# Side-chain chemistry in a minibinder for thiamine-monophosphate kinase

The chosen site on thiamine-monophosphate kinase from Actinomycetes posed a problem of mixed chemistry. Its β-strands presented small and aliphatic side chains, while the neighboring loops and helices carried acidic and other polar groups. A binder had to cover nonpolar surface and also compensate any polar groups from which it stripped water. Each change was assessed by computation, so the structures and effects on binding described here are predictions, not measurements.

Target sequence: MSAEFELIDRITRDLSVGDDVMLSVGDDAAVLRFSGDTVVTTDLLIENVHFKRQWSSARAVGRKAVAVNVSDVEAMGARPSSVVVALAFPKDLDQEWVAEFEDGVKEECATAGVSLVGGDLSSASAIAICVTAIGDLEGRRPITRGGAKAGEVVAVKGNLGWSAAGLTVLQRGFGSPKDMVAEHLTPSVPYGQGIVASDAGATAMLDISDGLLADLGHLCERSGVGIDVDTSLLEIPDGVSRVAAATGKNPLGFVIAGGEDHALAATFRNEAVVPKGWRVVGTVNDSGAVTVDGEPWEGSAGWDHFA

The starting design was a helical minibinder of 66 residues: SDNSPARQLRMLIVNIAIYKNVKAARRNDADEATQEFMLQFLRHVFGLDDDMMAEARQLLEYYKAQ

Here is the predicted structure of the unmutated complex.
């Protein structure tokens, strides 16, 4: 009672909330006021499935929990508004871990421009986190996976391949390149860019969580189209190239098949309407498949290692 | 009530979480004990009764079979 009350008080101290929050923490629920339809999504982070305490600080885990859920709101073309965070943990977990986790949550909320408007603490045999993220479409139509048409272009905003490179480094027992590792531990979500894509007329969109090719496959299935990825249009980051060289892997595999990027991929009518800062990476066609430079991809889609 | 809008919304949200969990569990070779742990966590977070848990388990098996 006393220790849990002190922890709850520490966690809730100094919360900031946005103008769309009419009633925040301290009652049976929060009250939000939106001008459009509401987007709601939820996801889980489970210890030793989505993160390891050996690799991630509590702060990094807190940031990741917010980031990956807000990414899904961005991918619908909505303005992220608020998160609710449920945390379960073993009774013997250091209370400082929980406090640092909540500091990470608050930090990422500030970066994303969202409000932490509720939470829950409970006991479990491992650390488990559920974040529910809420966004406002503000009169926009949601951008689904099902709107792409042949003749359109595919463009991406955000980092590709960094997270997979960071994971490879950690699995090999190293901690560098630090920027690749940091990206795996807390992905850099391109906050605000979901609305930018929507306002530019994006016809389909999603976040990249399973890998560029795997997620474009989901888009193709929902839209009834194919996509050709042009590798000459991709950038191979220097850190990805160094990890690939050090591990005997093809650097392209990190960029097109590496998971947990949480970049945005969207289709647009043509290149002229693609927003500044987005990179065209391919074209939409009638093939019904995802191809790379016109050829079927022979490797496993998604987060699988590229040989 | 059993079919209230609030209950339907909770099951929609749980459906999303289960779908994402199956994808992550399959890619990480997570075992059935981990999936059960996740279901019990969802039960706690969203206040699922026995009927809602049965629906959640059916959703889990449906997504595993895809």
């Amino acid at each position: 009672m006393s220790a849990e009350f002190e922890l709850i008080d520490r966690i809730t101290r100094d919360l900031s909330v946005g103008d769309d929050v009419m009633l925040s923490v301290g009652d049976d629920a929060a009250v939000l006021r939106f001008s459009g339809d509401t987007v709601v999504t939820t996801d889980l982070l489970i210890e030793n499935v989505h993160f390891k305490r050996q690799w991630s600080s509590a702060r990094a885990v807190g940031r990741k929990a917010v980031a990956v859920n807000v990414s899904d709101v961005e991918a619908m073309g909505a303005r992220p508004s608020s998160v609710v965070v449920a945390l379960a943990f073993p009774k013997d977990l250091d209370q400082e871990w929980v406090a640092e986790f909540e500091d990470g949550v608050k930090e990422e909320c500030a970066t994303a421009g969202v409000s932490l408007v509720g939470g829950d603490l409970s006991s479990a045999s491992a650390i488990a986190i559920c974040v529910t993220a809420i966004g406002d479409l503000e009169g926009r139509r949601p951008i689904t996976r099902g709107g792409a048409k042949a003749g359109e272009v595919v463009a991406v905003k955000g980092n590709l391949g960094w997270s997979a490179a960071g994971l490879t480094v950690l699995q090999r027992g190293f901690g560098s390149p630090k920027d690749m590792v940091a990206e795996h531990l807390t992905p850099s979500v391109p906050y605000g860019q979901g609305i930018v894509a929507s306002d530019a007329g994006a016809t389909a969109m999603l976040d990249i969580s399973d890998g560029l090719l795997a997620d474009l496959g989901h888009l193709c299935e929902r839209s009834g189209v194919g996509i050709d990825v042009d590798t000459s249009l991709l950038e191979i980051p220097d850190g990805v190239s160094r990890v690939a060289a050090a591990t005997g892997k093809n650097p392209l595999g990190f960029v097109i098949a590496g998971g947990e990027d949480h970049a945005l991929a969207a289709t647009f009518r043509n290149e002229a309407v693609v927003p500044k800062g987005w990179r065209v990476v391919g074209t939409v066609n009638d093939s019904g498949a995802v191809t790379v430079d016109g050829e079927p991809w022979e490797g496993s889609a998604g987060w699988d290692h590229f040989a | 009530s059993d079919n209230s809008p609030a209950r339907q919304l909770r099951m929609l949200i749980v459906n999303i979480a289960i779908y994402k969990n199956v994808k992550a569990a399959r890619r990480n070779d997570a075992d059935e004990a981990t999936q059960e742990f996740m279901l019990q966590f969802l039960r706690h977070v969203f206040g699922l009764d026995d009927d809602m848990m049965a629906e959640a388990r059916q959703l889990l098996e449906y997504y595993k079979a895809q």

Each step introduced one or two mutations into the current lead, the best design up to that point, and the variant was compared with that lead. All mutations were in the binder.

Step 1. The mutation I13L replaced an isoleucine in helix 1 that rested against target Thr42. The variant was a far better predicted binder and became the current lead. Leu13 reached along the target strand to Val40, Thr41 and Thr42. Elsewhere, binder Ala17 met target Leu44, and binder Arg27 gained a salt bridge to target Glu260. Since the two side chains are isomers, the benefit probably came from shape: leucine branches farther from the backbone, which suits a helix and may have let it lie closer to the strand.

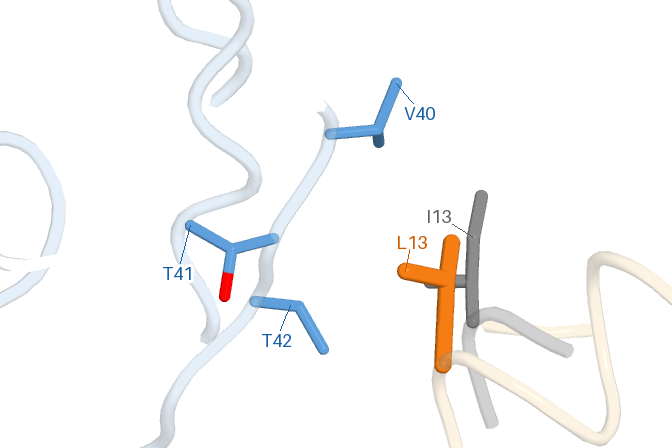
I13L beside target Val40, Thr41 and Thr42, with the old side chain in gray, the new one in orange and target residues in blue. Here and below, any dashes link polar atoms that lie close in one sampled model; the text follows the consensus of the predictions, so the two can differ.

Step 2. A17M lengthened the small helix 1 side chain that now touched target Leu44. The predicted effect was strongly negative, and Ala17 was kept. No reliable bound arrangement emerged, so there were no new contacts to interpret. One possibility is that the helix lay too near the target here to accommodate much more than a methyl group.

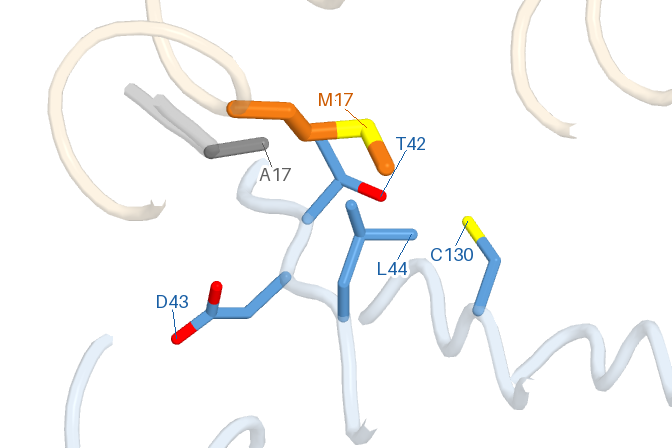
A17M with target Thr42, Asp43, Leu44 and Cys130.

Step 3. K20N and H44L were made together. Binder Lys20 had hydrogen-bonded to target Thr41 and the Thr42 backbone, lain against Asp43 and formed a salt bridge with Asp72. His44, in binder helix 2, had hydrogen-bonded to target Asp120 and Ser122. The pair was expected to reduce affinity and was set aside. Asn20 retained the Thr42 and Asp43 contacts but lost those to Thr41 and Asp72, while binder Leu44 touched Ser122 without hydrogen bonding. Either loss of polar pairing could have outweighed the hydrogen bonds gained elsewhere in helix 1.

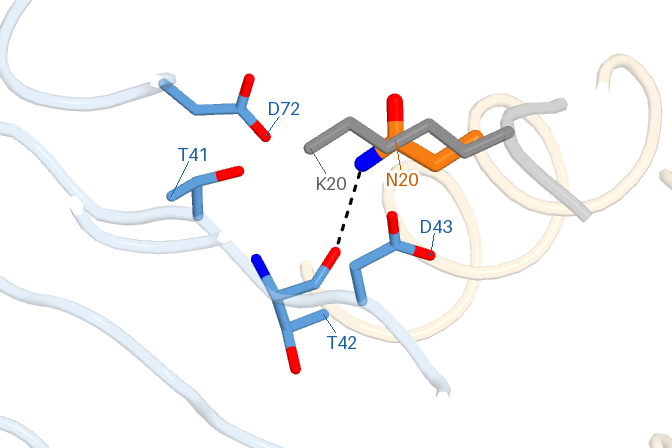
K20N among target Thr41, Thr42, Asp43 and Asp72.

Step 4. K20N was next combined with K23S, replacing the helix 1 lysines that paired with target Asp72 and Asp210, respectively. This variant was a poorer predicted binder, so both lysines stayed. Asn20 again missed Asp72, and Ser23 only grazed Asp210, although binder Asn21 gained hydrogen bonds to target Asp43 and His50. Short, neutral side chains seemed less suited to this acidic region than long, positive ones, but neither mutation was tested alone.

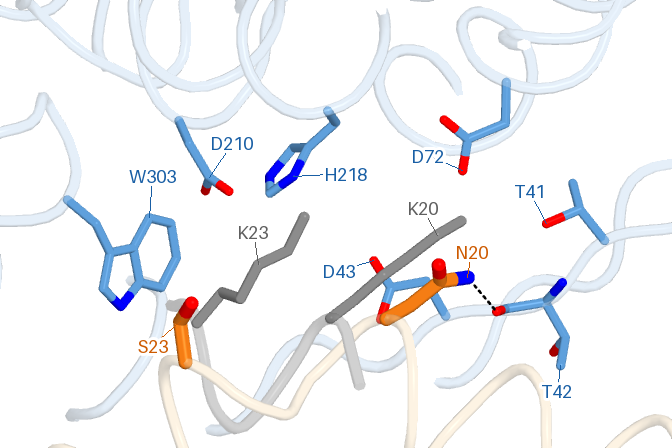
K20N and K23S with nearby target residues, including Asp43, Asp72, Asp210 and His218.

Step 5. F37Q put an amide in place of a helix 2 ring that lay across target Ile46, Ala124, Ala126 and Ala128. The predicted effect was negative, leaving the current lead unchanged. Gln37 made a hydrogen bond to the Ala126 backbone but gave up the ring's packing, and binder Met38 lost touch with target Ile46. A hydrogen bond that water could also supply was probably a poor exchange for buried nonpolar surface.

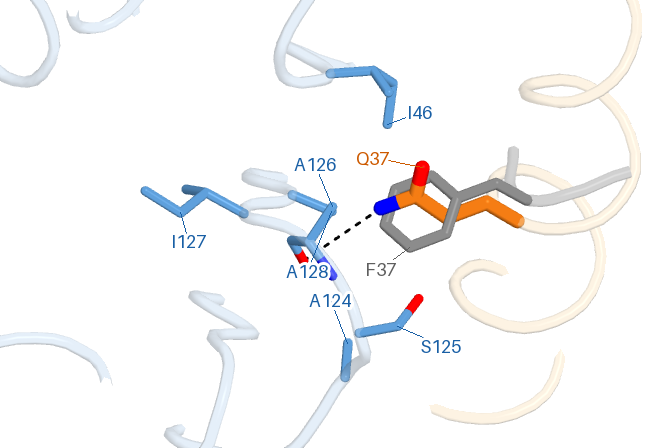
F37Q near target Ile46 and the segment from Ala124 to Ala128.

Step 6. F37I and F41Y altered the same ring and its neighbor one helical turn away. Binder Phe41 had covered target Leu44, Ala88, Ala128, Ile129 and Cys130. Together the mutations were expected to reduce affinity greatly, and neither was retained. Ile37 scarcely reached target Ser125 and Ala126. Tyr41 preserved the ring's contacts and added hydrogen bonds to the target backbone at Ala86, Leu87 and Ala128. Lost packing at position 37, the cost of burying a hydroxyl at position 41, or both could have been responsible.

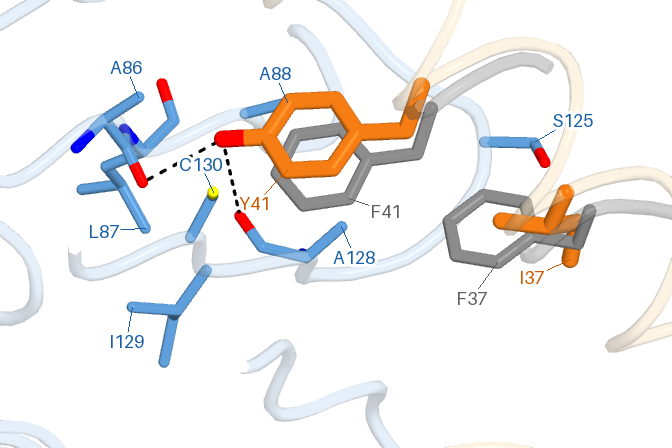
F37I and F41Y with target residues including Ala86, Leu87, Ser125 and Ala128.

Step 7. F41V, on its own, removed the ring that spanned target Leu44, Ala88 and the Ala128 to Cys130 stretch. A poorer predicted binder resulted, and Phe41 remained. Val41 still touched Leu44 and Ala128 but fell short of Ala88, Ile129 and Cys130. Valine was apparently too small to cover this broad patch.

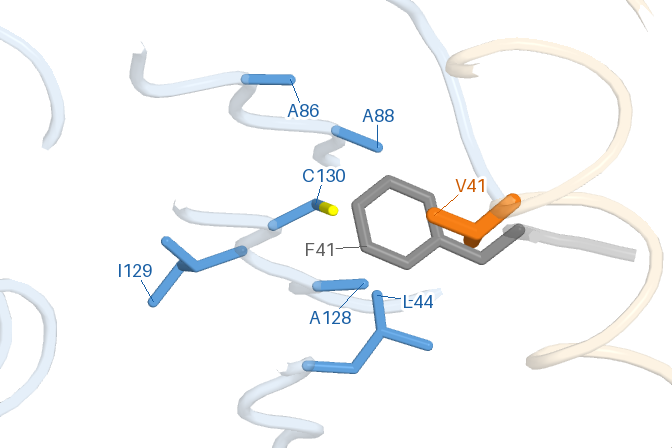
F41V facing target Leu44, Ala86, Ala88, Ala128, Ile129 and Cys130.

Step 8. F41L offered a larger aliphatic side chain to the same strand residues beneath the ring. The predicted effect was sharply negative, so the mutation was dropped. Leu41, like valine, reached only target Leu44 and Ala128, suggesting that neither could reproduce the flat breadth of phenylalanine. The contacts did not explain why leucine fared worse than valine.

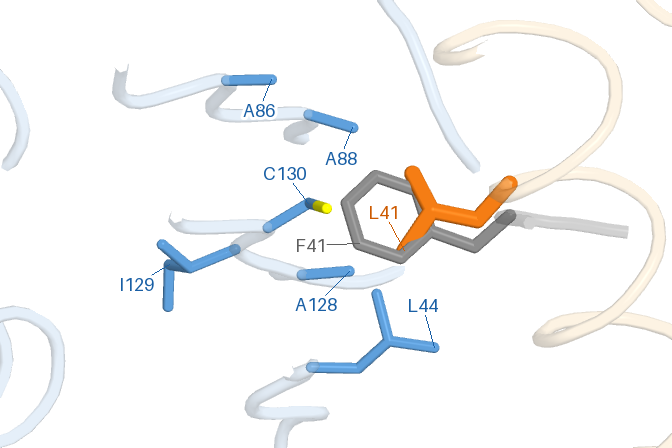
F41L facing target Leu44, Ala86, Ala88, Ala128, Ile129 and Cys130.

Step 9. V45I added a carbon to a helix 2 valine that sat against target Ala86 and Cys130. The change was expected to reduce affinity and was not adopted. Ile45 had the same partners, so the contacts offered no explanation, although the extra bulk may have strained a close fit.

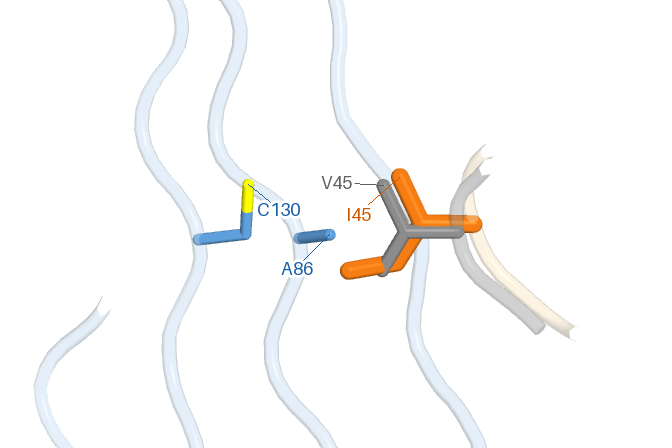
V45I next to target Ala86 and Cys130.

Step 10. F46L replaced a helix 2 ring that contacted target Thr42 and Cys130 in the current lead. The variant was a much poorer predicted binder, and Phe46 was retained. Leu46 made no persistent contact with the target, and binder Arg27 and Met38 also lost interactions. The full length of phenylalanine was probably needed to reach the sheet from this position.

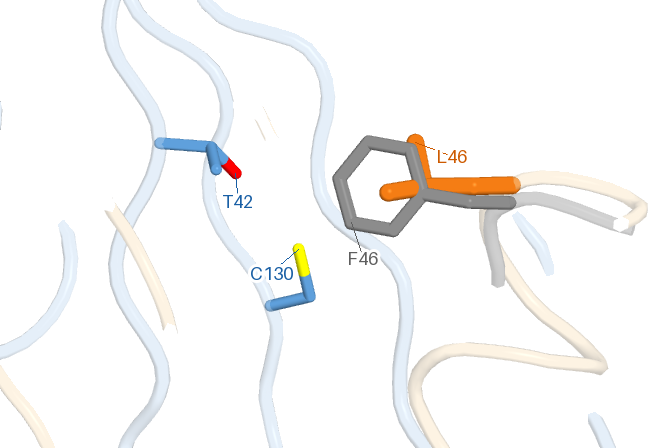
F46L alongside target Thr42 and Cys130.

Step 11. V45L returned to the valine that touched target Ala86 and Cys130. This mutation was expected to reduce affinity substantially, and Val45 stayed. Leu45 kept Cys130 but lost Ala86, and the adjacent binder Phe46 separated from Cys130. Taken with V45I, the result suggested a space sized for valine, where a larger group could also disturb its neighbor.

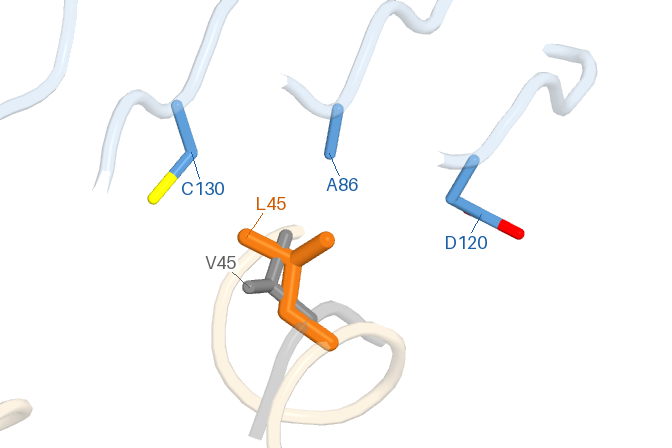
V45L with target Ala86, Asp120 and Cys130.

Step 12. F37E substituted a carboxylate for the ring covering target Ile46, Ala124, Ala126 and Ala128. The predicted effect was negative, and the current lead stood. Glu37 hydrogen-bonded to target Ser125, but the nonpolar contacts disappeared and binder Met38 again left target Ile46. As with glutamine, a polar interaction at the loop seemed insufficient to repay the lost packing.

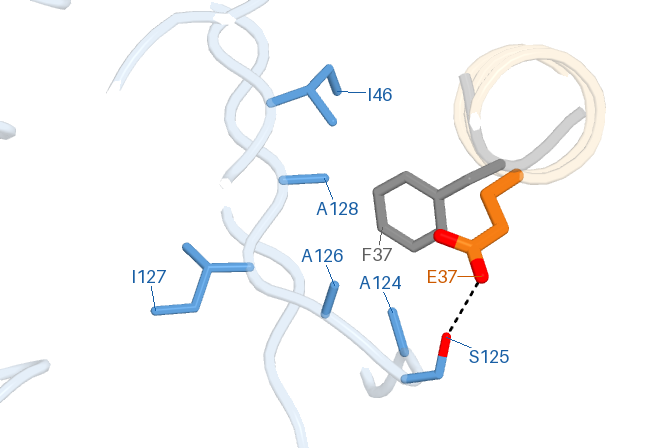
F37E near target Ile46 and the segment from Ala124 to Ala128.

Step 13. N21F and K23R were introduced together in helix 1. Binder Asn21 had only brushed target Leu44, Ile46, Val49 and His50, while binder Lys23 formed a salt bridge with target Asp210. The pair was expected to enhance affinity, and both mutations joined I13L in the current lead. Phe21 settled against Ile46 and Val49, and Arg23 maintained the salt bridge. Filling a loosely covered nonpolar patch while preserving charge was a plausible explanation, though the separate contributions were unknown.

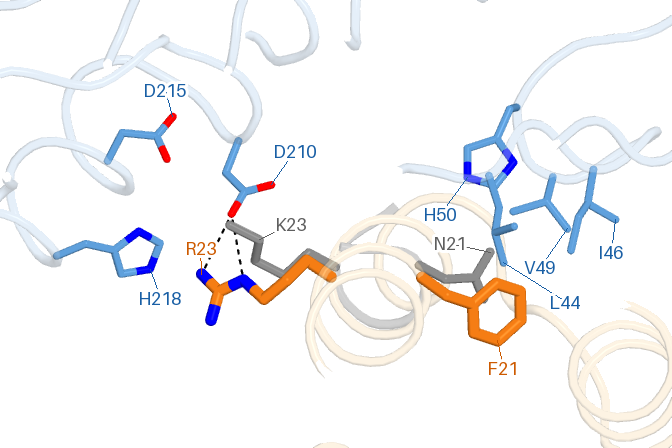
N21F and K23R with target residues including Ile46, Val49, Asp210 and Asp215.

Step 14. D29G removed the side chain of a binder loop aspartate that had no lasting contact with the target. The predicted effect was positive, and the mutation was carried forward. Gly29 made only glancing contact with target Asn48, Val49 and His305. However, binder Val22 and Ala25 now met target Phe306, and binder Arg26 met target Asp304. The benefit was probably indirect: glycine permits backbone angles that may have let the end of helix 1 fit against the target's C-terminal segment.

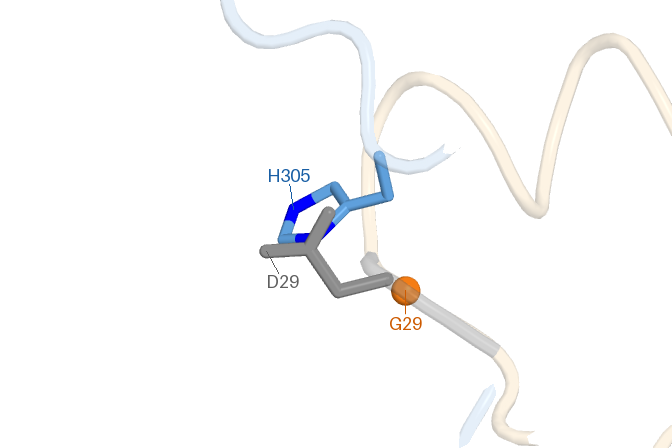
D29G near target His305.

The best design overall combined I13L, N21F, K23R and D29G, and was a far better predicted binder than the start.

Final sequence: SDNSPARQLRMLLVNIAIYKFVRAARRNGADEATQEFMLQFLRHVFGLDDDMMAEARQLLEYYKAQ

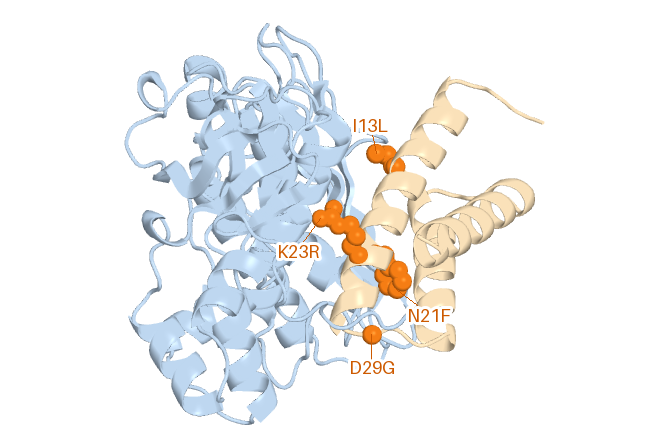
The whole final complex, with the target in pale blue, the binder in pale orange and side chains that differ from the start as orange spheres.

Over the target's strands, the predictions favored closely fitted nonpolar side chains. In binder helix 2, this meant phenylalanine at positions 37, 41 and 46, with a compact valine at 45. In helix 1, it meant leucine at 13 and a small alanine at 17.

Toward the acidic region, the predictions favored long, positive side chains. In the final model, binder Lys20 paired with target Asp72, and binder Arg23 and Arg27 shared target Asp210 while also reaching Asp215 and Glu260, respectively. Binder His44 supplied a hydrogen bond to target Asp120, binder Phe21 covered target Ile46 and Val49, and glycine suited loop position 29. The preferences at binder positions 20, 21, 23 and 44 were less certain because they rested on paired mutations.

By the same predictions, the changes to avoid in the binder were added bulk at 17 or 45, smaller or polar replacements for the helix 2 phenylalanines and, more tentatively, short neutral residues opposite the target's aspartates.